# Designing a minibinder against a metallo-beta-lactamase domain protein

The target is a metallo-beta-lactamase domain-containing protein from the Terrabacteria group, possibly just one domain of it. Every structure and outcome here comes from prediction, and no binding has been measured.

Target sequence: MANELSGNVKPIAPGDRIEAAGIKIEAVPAYNTVESRLEAHPQRNRWVGYVLELGGRTYYHAGDTDHLPELERLRSEVAFVPIGGTFTMDADEAAGLVKKISPKVAVPMHYGFVVGSKTDAQRFKKAARPVEVAILTPTNAFKQ

Starting binder: SPMSREEQQAFLGSLLERFARRRLSIEQAERLLSIIIRILQKIASGDSSIDPEEVERRVDEILASQ

The two are predicted to dock like this:
């Protein structure tokens, strides 16, 4: 498939494949299915997560999504998944997804801290066992 | 000045080439993927606000980290 990006003005959609500098990038669905948060990330927007290979390692970056059946066949060495709740999967839901994907390492994204209790990231790590979880400091994602 | 869409795509290719063969730490990958995805989304939406010097500075910092 031709992967020239110049000249195209269209959103990247689920199923699109992009190639730049020999690196293949696949767009996969990202949307909510849980009633209380449907309008935060509706399927009709055709928003996406990404699968790509860098340095011989396959990465899945979920974007803002619920646990979709079509994501369960994805395989990657590293999976970045949202756990924030409210507008995305919470820690338990995200754990369910990563157990289906079975990456070598899962990395939680988009989470907050609860005063005087375990963080959502620690809850995700516990619920995702036996999948290995790497909890990165929040400063790595948004520090300026 | 804003890059054309063609220039943005060439810029993305040059960034990806810099780490296409590198084994990244998980922390490096998280930060680099965030940059790549933001650039992809801007190109796809027709947003010309990519600042290549700032992006290059951020990537340099990430690749220098361990």
């Amino acid at each position: 498939m031709a992967n020239e990006l110049s000249g195209n003005v269209k959103p990247i959609a689920p199923g699109d494949r992009i190639e730049a500098a020999g690196i293949k990038i696949e767009a996969v669905p990202a949307y909510n299915t849980v009633e209380s948060r449907l309008e935060a990330h509706p399927q009709r927007n055709r928003w996406v997560g990404y699968v790509l290979e860098l340095g011989g390692r396959t990465y899945y970056h979920a974007g803002d999504t619920d646990h979709l059946p079509e994501l369960e066949r994805l395989r990657s060495e590293v999976a970045f998944v949202p756990i924030g709740g409210t507008f995305t999967m919470d820690a338990d839901e995200a754990a369910g997804l990563v157990k289906k994907i079975s990456p070598k390492v899962a990395v939680p994204m988009h989470y907050g801290f609860v005063v005087g209790s375990k963080t959502d990231a620690q809850r995700f790590k516990k619920a995702a066992r036996p999948v290995e979880v790497a909890i990165l400091t929040p400063t790595n994602a948004f520090k300026q | 000045s804003p890059m054309s869409r063609e220039e943005q795509q060439a810029f993305l290719g040059s960034l990806l080439e810099r780490f296409a063969r590198r084994r990244l730490s998980i922390e490096q990958a998280e930060r680099l993927l965030s940059i790549i995805i933001r650039i992809l989304q801007k190109i796809a939406s027709g947003d010309s606000s990519i600042d290549p010097e700032e992006v290059e500075r951020r990537v340099d910092e990430i690749l220098a980290s361990q």

The 66-residue binder has three helices and lies against the target's strands and neighboring loops. In its first helix, Gln9 meets target Leu5, and Leu16 meets target Ala20 and Ile23. The following loop makes backbone hydrogen bonds to target Gly55 and Arg57. Along the second helix, Glu27 and Glu30 lie near target Leu136, while Leu33, Ile37, Leu40 and Ala44 follow a largely hydrophobic track from target Phe80 to Ile12.

Each round edits the working design, meaning the best binder so far.

## Round 1: Leu16Val and Ala29Val

Leu16Val and Ala29Val may leave the binder about as potent as the starting design, by prediction. Val16 keeps target Ala20 and Ile23 and adds Ala21, while Val29 extends from target Tyr59 to Phe80. Elsewhere, backbone hydrogen bonds to target Leu5 and Arg57 disappear, perhaps offsetting the added packing. Neither edit is kept.

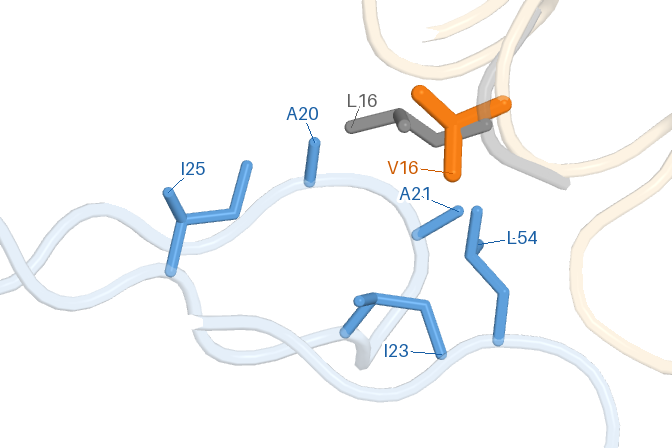
Leu16Val near target Ala20, Ala21 and Ile23, with the old side chain gray, the new one orange and target residues blue. Throughout, dashed lines are the polar contacts of just the one model drawn; the discussion ignores those that don't recur across predictions.

## Round 2: Glu27Gln and Arg31Lys

In the Glu27Gln, Arg31Lys variant, predicted recognition of the target is intact. Glu27 rests against target Leu136, whereas neutral Gln27 only brushes it and Thr137. Position 31 goes from no lasting contact to grazing target Thr139 and Asn140. Neither original side chain seems essential, and the working design stays.

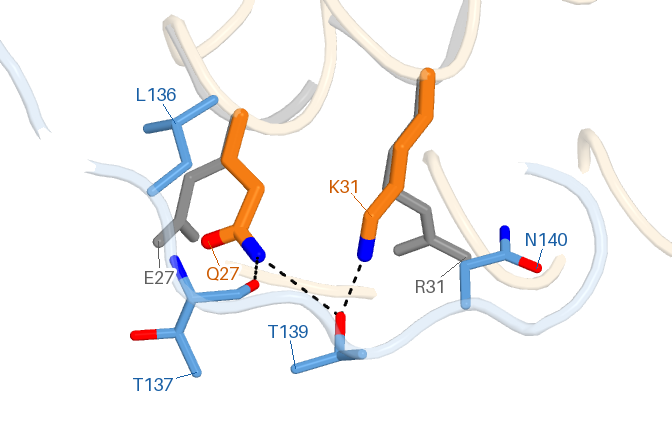
Glu27Gln and Arg31Lys beside target Leu136, Thr137, Thr139 and Asn140.

## Round 3: Ile37Leu and Arg58Thr

If edited by Ile37Leu and Arg58Thr, the binder is expected to bind less strongly. Leu37 meets target Tyr50 and His61 just as isoleucine does, and position 58, in the third helix, stays off the interface. Binder Ile26 loses target Leu136, but the edited residues' own contacts do not explain the decline. Both edits are dropped.

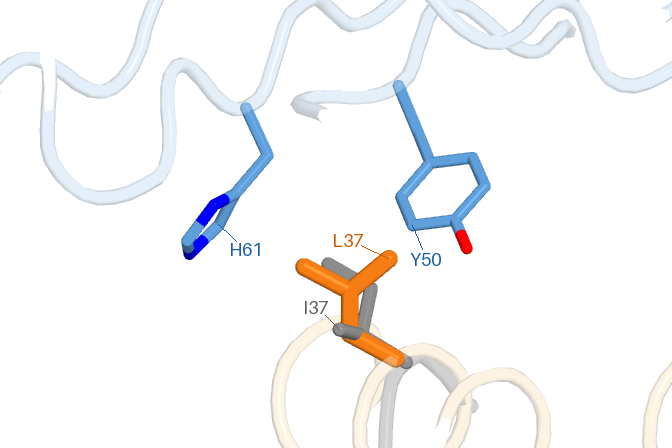
Ile37Leu against target Tyr50 and His61.

## Round 4: Arg23Trp and Ala44Leu

With Arg23Trp and Ala44Leu, predicted binding worsens. Tryptophan removes a positive charge close to target Arg57, but also gives up most of the contact with it. Leu44 finds only target Ile12, which alanine already reaches. Lost loop packing may outweigh any relief of repulsion, though the edits cannot be separated. Neither is kept.

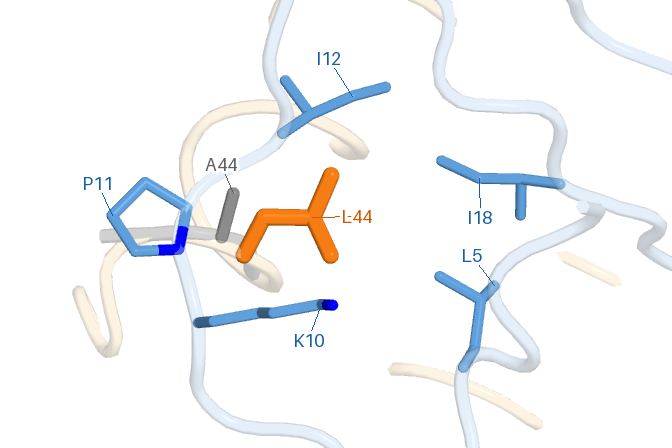
Ala44Leu near target Lys10, Pro11 and Ile12.

## Round 5: Gln9Met and Glu27Asp

Introducing Gln9Met and Glu27Asp is predicted to leave binding intact. Methionine cannot reproduce glutamine's hydrogen bond to the backbone of target Leu5 and merely skims target Ile18 and Ala20. The shorter Asp27 loosens contact with target Leu136. Those original contacts probably contribute little, and the working design is unchanged.

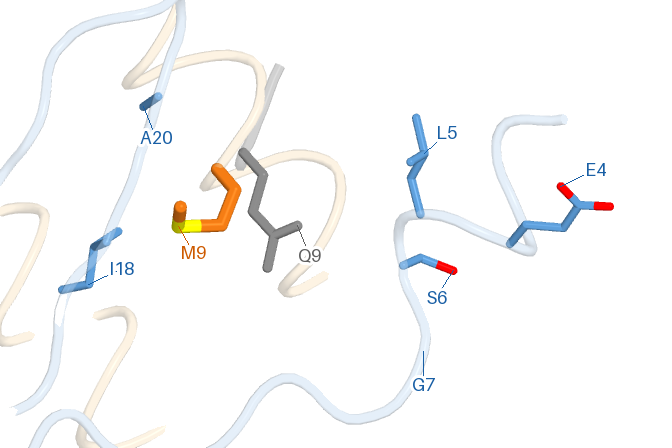
Gln9Met among target Leu5, Ile18 and Ala20.

## Round 6: Gln9Phe and Ile37Leu

With Gln9Phe and Ile37Leu, the modelled binder appears to bind less tightly. Phe9 trades the hydrogen bond for packing against target Leu5, Ile18 and Ala20, while Leu37 again retains target Tyr50 and His61. Ile37Leu has now accompanied two declines, suggesting that isoleucine's branching fits these rings better, although the edit has not been tested alone. Both edits are dropped.

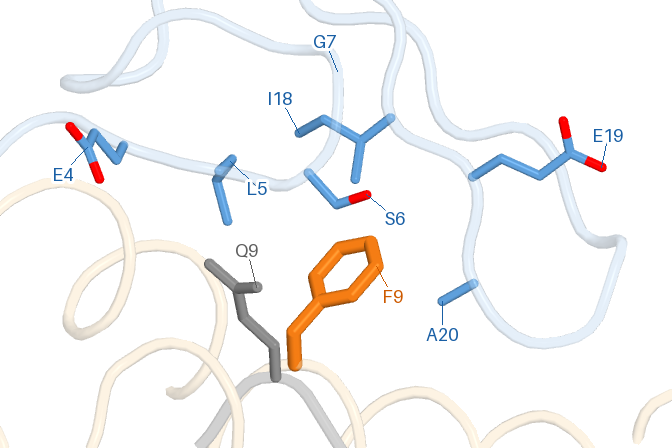
Gln9Phe beside target Leu5, Ile18 and Ala20.

## Round 7: Arg31Asp and Leu40Arg

Arg31Asp and Leu40Arg may render the binder far less potent than the working design, the prediction indicates. Position 31 makes no lasting contact either way. Arg40 leaves target Ile25 for Ile12 and Ile18, and binder Gln9 and Ala44 lose their partners. Placing a charge among hydrophobic side chains is costly, making Arg40 the likelier cause. Neither edit is kept.

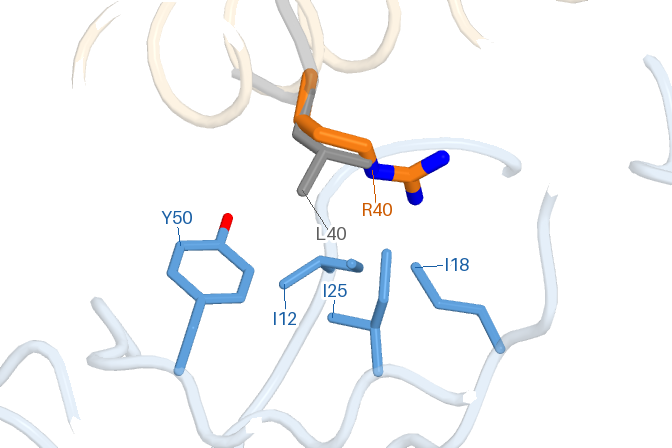
Leu40Arg among target Ile12, Ile18, Ile25 and Tyr50.

## Round 8: Phe19Asn and Leu40Phe

In the Phe19Asn, Leu40Phe variant, predicted recognition is poorer. Position 19 only grazes target Leu54 and Gly55 before and after. Phe40 reaches target Ile12, Ile18 and Tyr50 but, like arginine, loses Ile25. This hollow may need leucine's shape as well as its hydrophobicity, though Asn19 could share the blame. The working design stays.

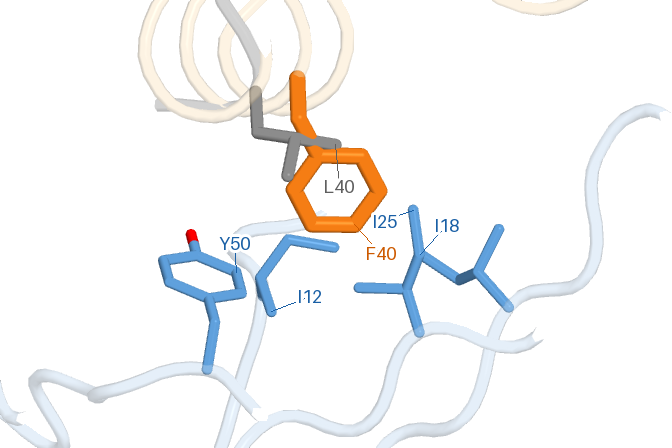
Leu40Phe with target Ile12, Ile18, Ile25 and Tyr50.

## Round 9: Leu24Phe and Arg31His

If edited by Leu24Phe and Arg31His, the binder is expected to bind about as strongly. Phe24 settles against target Leu54, while His31 stays off the interface. The loop loses its backbone hydrogen bonds to target Arg57 and Gly55, and binder Gln9 releases target Leu5. Hydrophobic packing may compensate for these losses. Neither edit is kept.

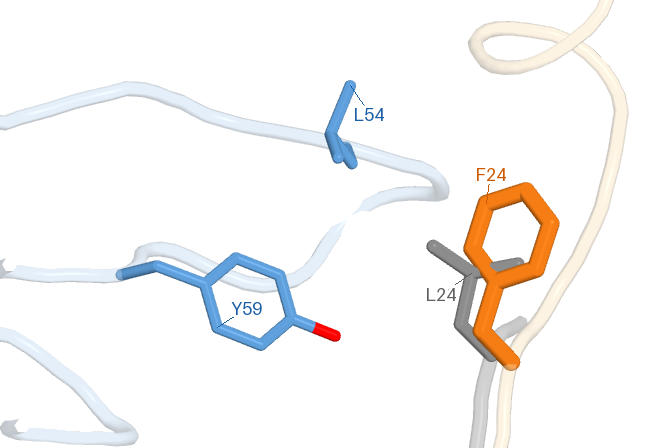
Leu24Phe near target Leu54 and Tyr59.

## Round 10: Leu40Ser and Ala44Gly

With Leu40Ser and Ala44Gly, predicted binding worsens sharply. Ser40 gives up target Ile25 for a hydrogen bond and contact with Tyr50. Gly44 loses target Ile12 and only brushes Pro11. The binder shifts, and its first helix loses contacts too. One hydrogen bond apparently cannot replace the missing hydrophobic bulk, and glycine may also loosen the helix. Both edits are dropped.

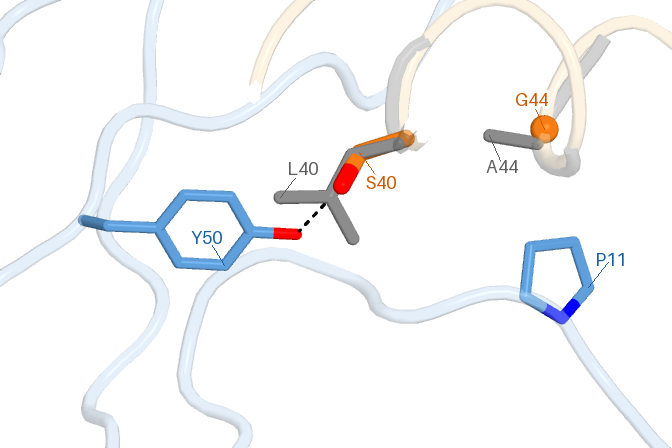
Leu40Ser and Ala44Gly near target Pro11 and Tyr50, with the old binder laid onto the new pose.

## Round 11: Leu24Lys and Glu30Val

Introducing Leu24Lys and Glu30Val is predicted to lower binding greatly. The variant cannot be placed reliably on the target, so any explanation is tentative. Lysine would bring positive charge near target Arg57, where Leu24 makes its backbone hydrogen bond. Valine suits helices less well than glutamate and may be too short to span target Phe80 and Leu136. Neither edit is kept.

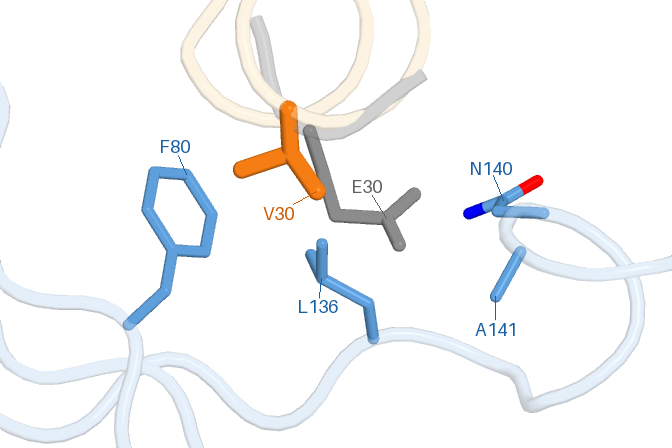
Glu30Val near target Phe80 and Leu136, with the variant laid onto the earlier design's pose.

## Round 12: Glu27Arg and Ala44Ser

With Glu27Arg and Ala44Ser, the modelled binder appears to bind more tightly. Arg27 keeps target Leu136, adds Thr137 and hydrogen-bonds to the Thr137 backbone. Ser44 preserves alanine's contact with target Ile12 and adds a hydrogen bond to that residue's backbone.

Both ends of the second helix thus gain a polar attachment without surrendering their packing, which plausibly explains the joint gain. Binder Leu12, Glu17 and Leu24 also pick up contacts, while Leu16 loses target Ala20. Both edits enter the working design.

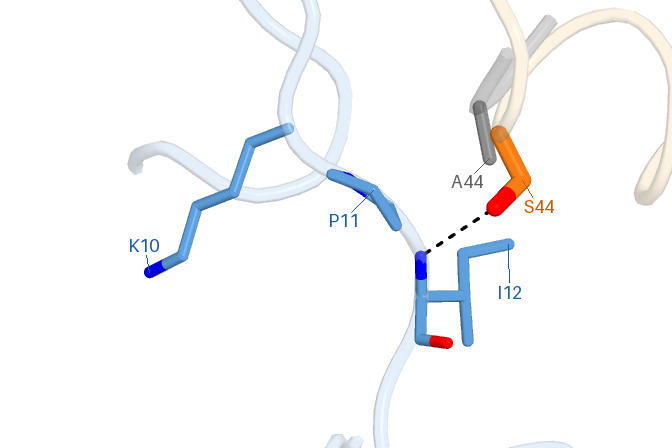
Ala44Ser beside target Lys10, Pro11 and Ile12.

## Round 13: Ala20Lys and Glu30Tyr

Ala20Lys and Glu30Tyr may render the binder more potent than the working design, according to the prediction. Binder Ala20 by now only skims the target. Lys20 restores contact with target Ile23 and the backbone hydrogen bond to Gly55, and also bonds to the backbone of target Ala21.

Tyr30 keeps target Phe80 and Leu136 and reaches Met109. An aromatic ring probably suits this hydrophobic patch better than a carboxylate, though the credit belongs to the pair. Both edits are carried forward.

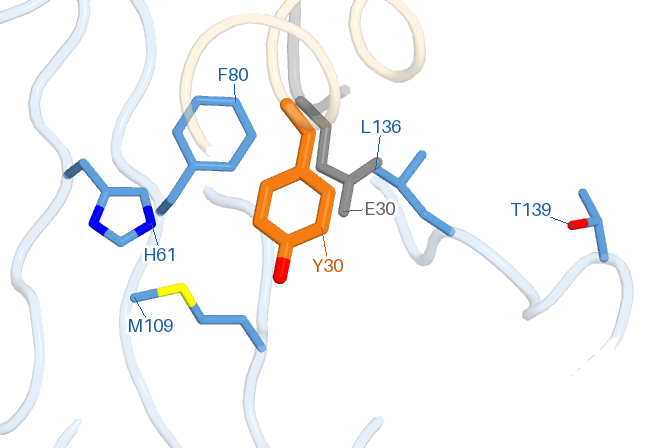
Glu30Tyr among target Phe80, Met109 and Leu136.

## Round 14: Leu16Met and Ile36Val

In the Leu16Met, Ile36Val variant, predicted recognition is intact. Flexible Met16 exchanges target Ala20 for Ile23 and Ile25, and the smaller Val36 gives up a faint contact with target Leu52. As in round 1, position 16 seems to accept another hydrophobic shape. The working design stays.

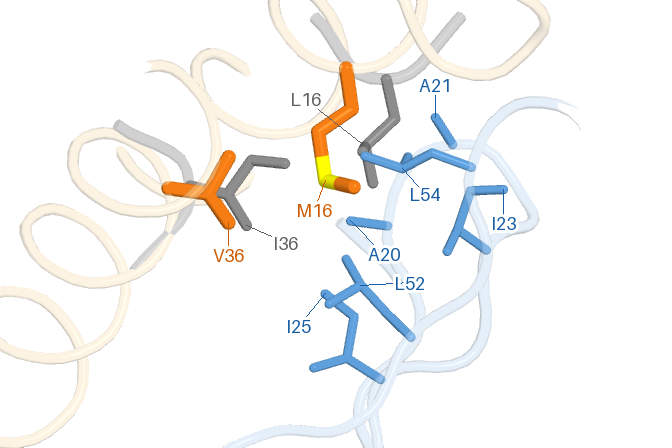
Leu16Met and Ile36Val near target Ala20, Ile23, Ile25 and Leu52.

## Round 15: Phe19Val and Ser45Thr

If edited by Phe19Val and Ser45Thr, the binder is expected to bind about as strongly. Phe19 now rests against target Leu54, which valine scarcely reaches. Thr45 loses serine's slight contact with target Val9. Both contacts seem peripheral, and neither edit is kept.

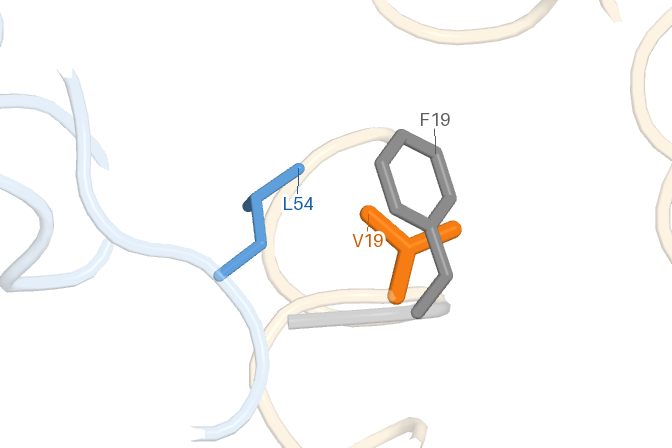
Phe19Val beside target Leu54.

## Round 16: Arg21Tyr and Arg27Tyr

With Arg21Tyr and Arg27Tyr, predicted binding holds. Position 21 only brushes target Gly55 either way. Tyr27 keeps target Leu136, adds Asn140 and Ala141, and moves the hydrogen bond from the backbone of Thr137 to that of Asn140. Either long side chain can apparently pack here while reaching the backbone. The working design is unchanged.

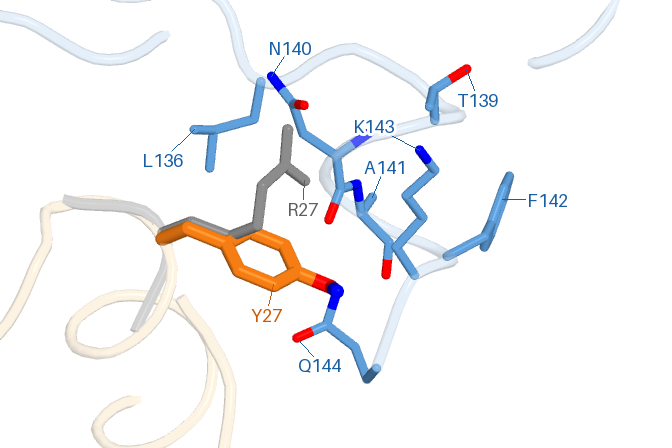
Arg27Tyr near target Leu136, Asn140 and Ala141.

## Round 17: Leu16Val and Ser44Tyr

Introducing Leu16Val and Ser44Tyr is predicted to leave binding intact. Val16 again spreads over target Ala20, Ala21 and Ile23. Tyr44 loses serine's hydrogen bond but keeps target Pro11 and Ile12 and adds Ile18, perhaps an even exchange. Position 44 therefore has room for a large side chain, so bulk alone is unlikely to explain round 4. Neither edit is kept.

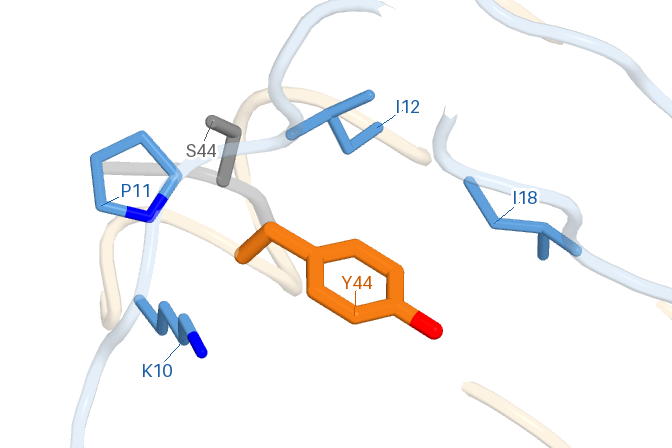
Ser44Tyr against target Pro11, Ile12 and Ile18.

## What this target wants

The best design is the one from round 13, carrying Ala20Lys, Glu27Arg, Glu30Tyr and Ala44Ser. It is predicted to bind better than the start, with a confidently modelled interface.

Final binder: SPMSREEQQAFLGSLLERFKRRRLSIRQAYRLLSIIIRILQKISSGDSSIDPEEVERRVDEILASQ

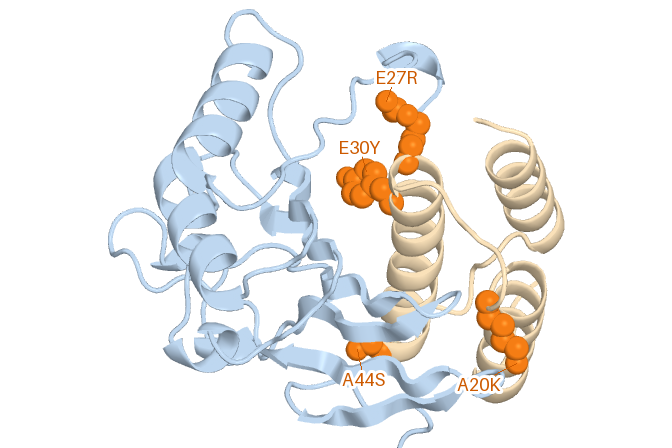
The final complex, with the target pale blue, the binder pale orange and the side chains that differ from the start as orange spheres.

The predictions favor a hydrophobic stripe along the binder's second helix. Leu33, never edited, covers target Leu52, Tyr59 and Phe80. Ile37 sits against target Tyr50 and His61, and Leu40 among target Ile12, Ile25 and Tyr50. An aromatic Tyr30 extends the stripe over target Phe80, Met109 and Leu136.

Around this stripe, they favor side chains that pack while hydrogen-bonding to the target's backbone: lysine at binder position 20, arginine or tyrosine at 27, and serine at 44, where tyrosine's wider packing appears to serve too. Position 16 accepts leucine, valine or methionine.

They disfavor leucine at 37 and charged, small polar or aromatic replacements at 40, as well as the pairs Leu24Lys with Glu30Val and Arg23Trp with Ala44Leu. Because every edit came with a partner, these preferences for individual positions remain inferences.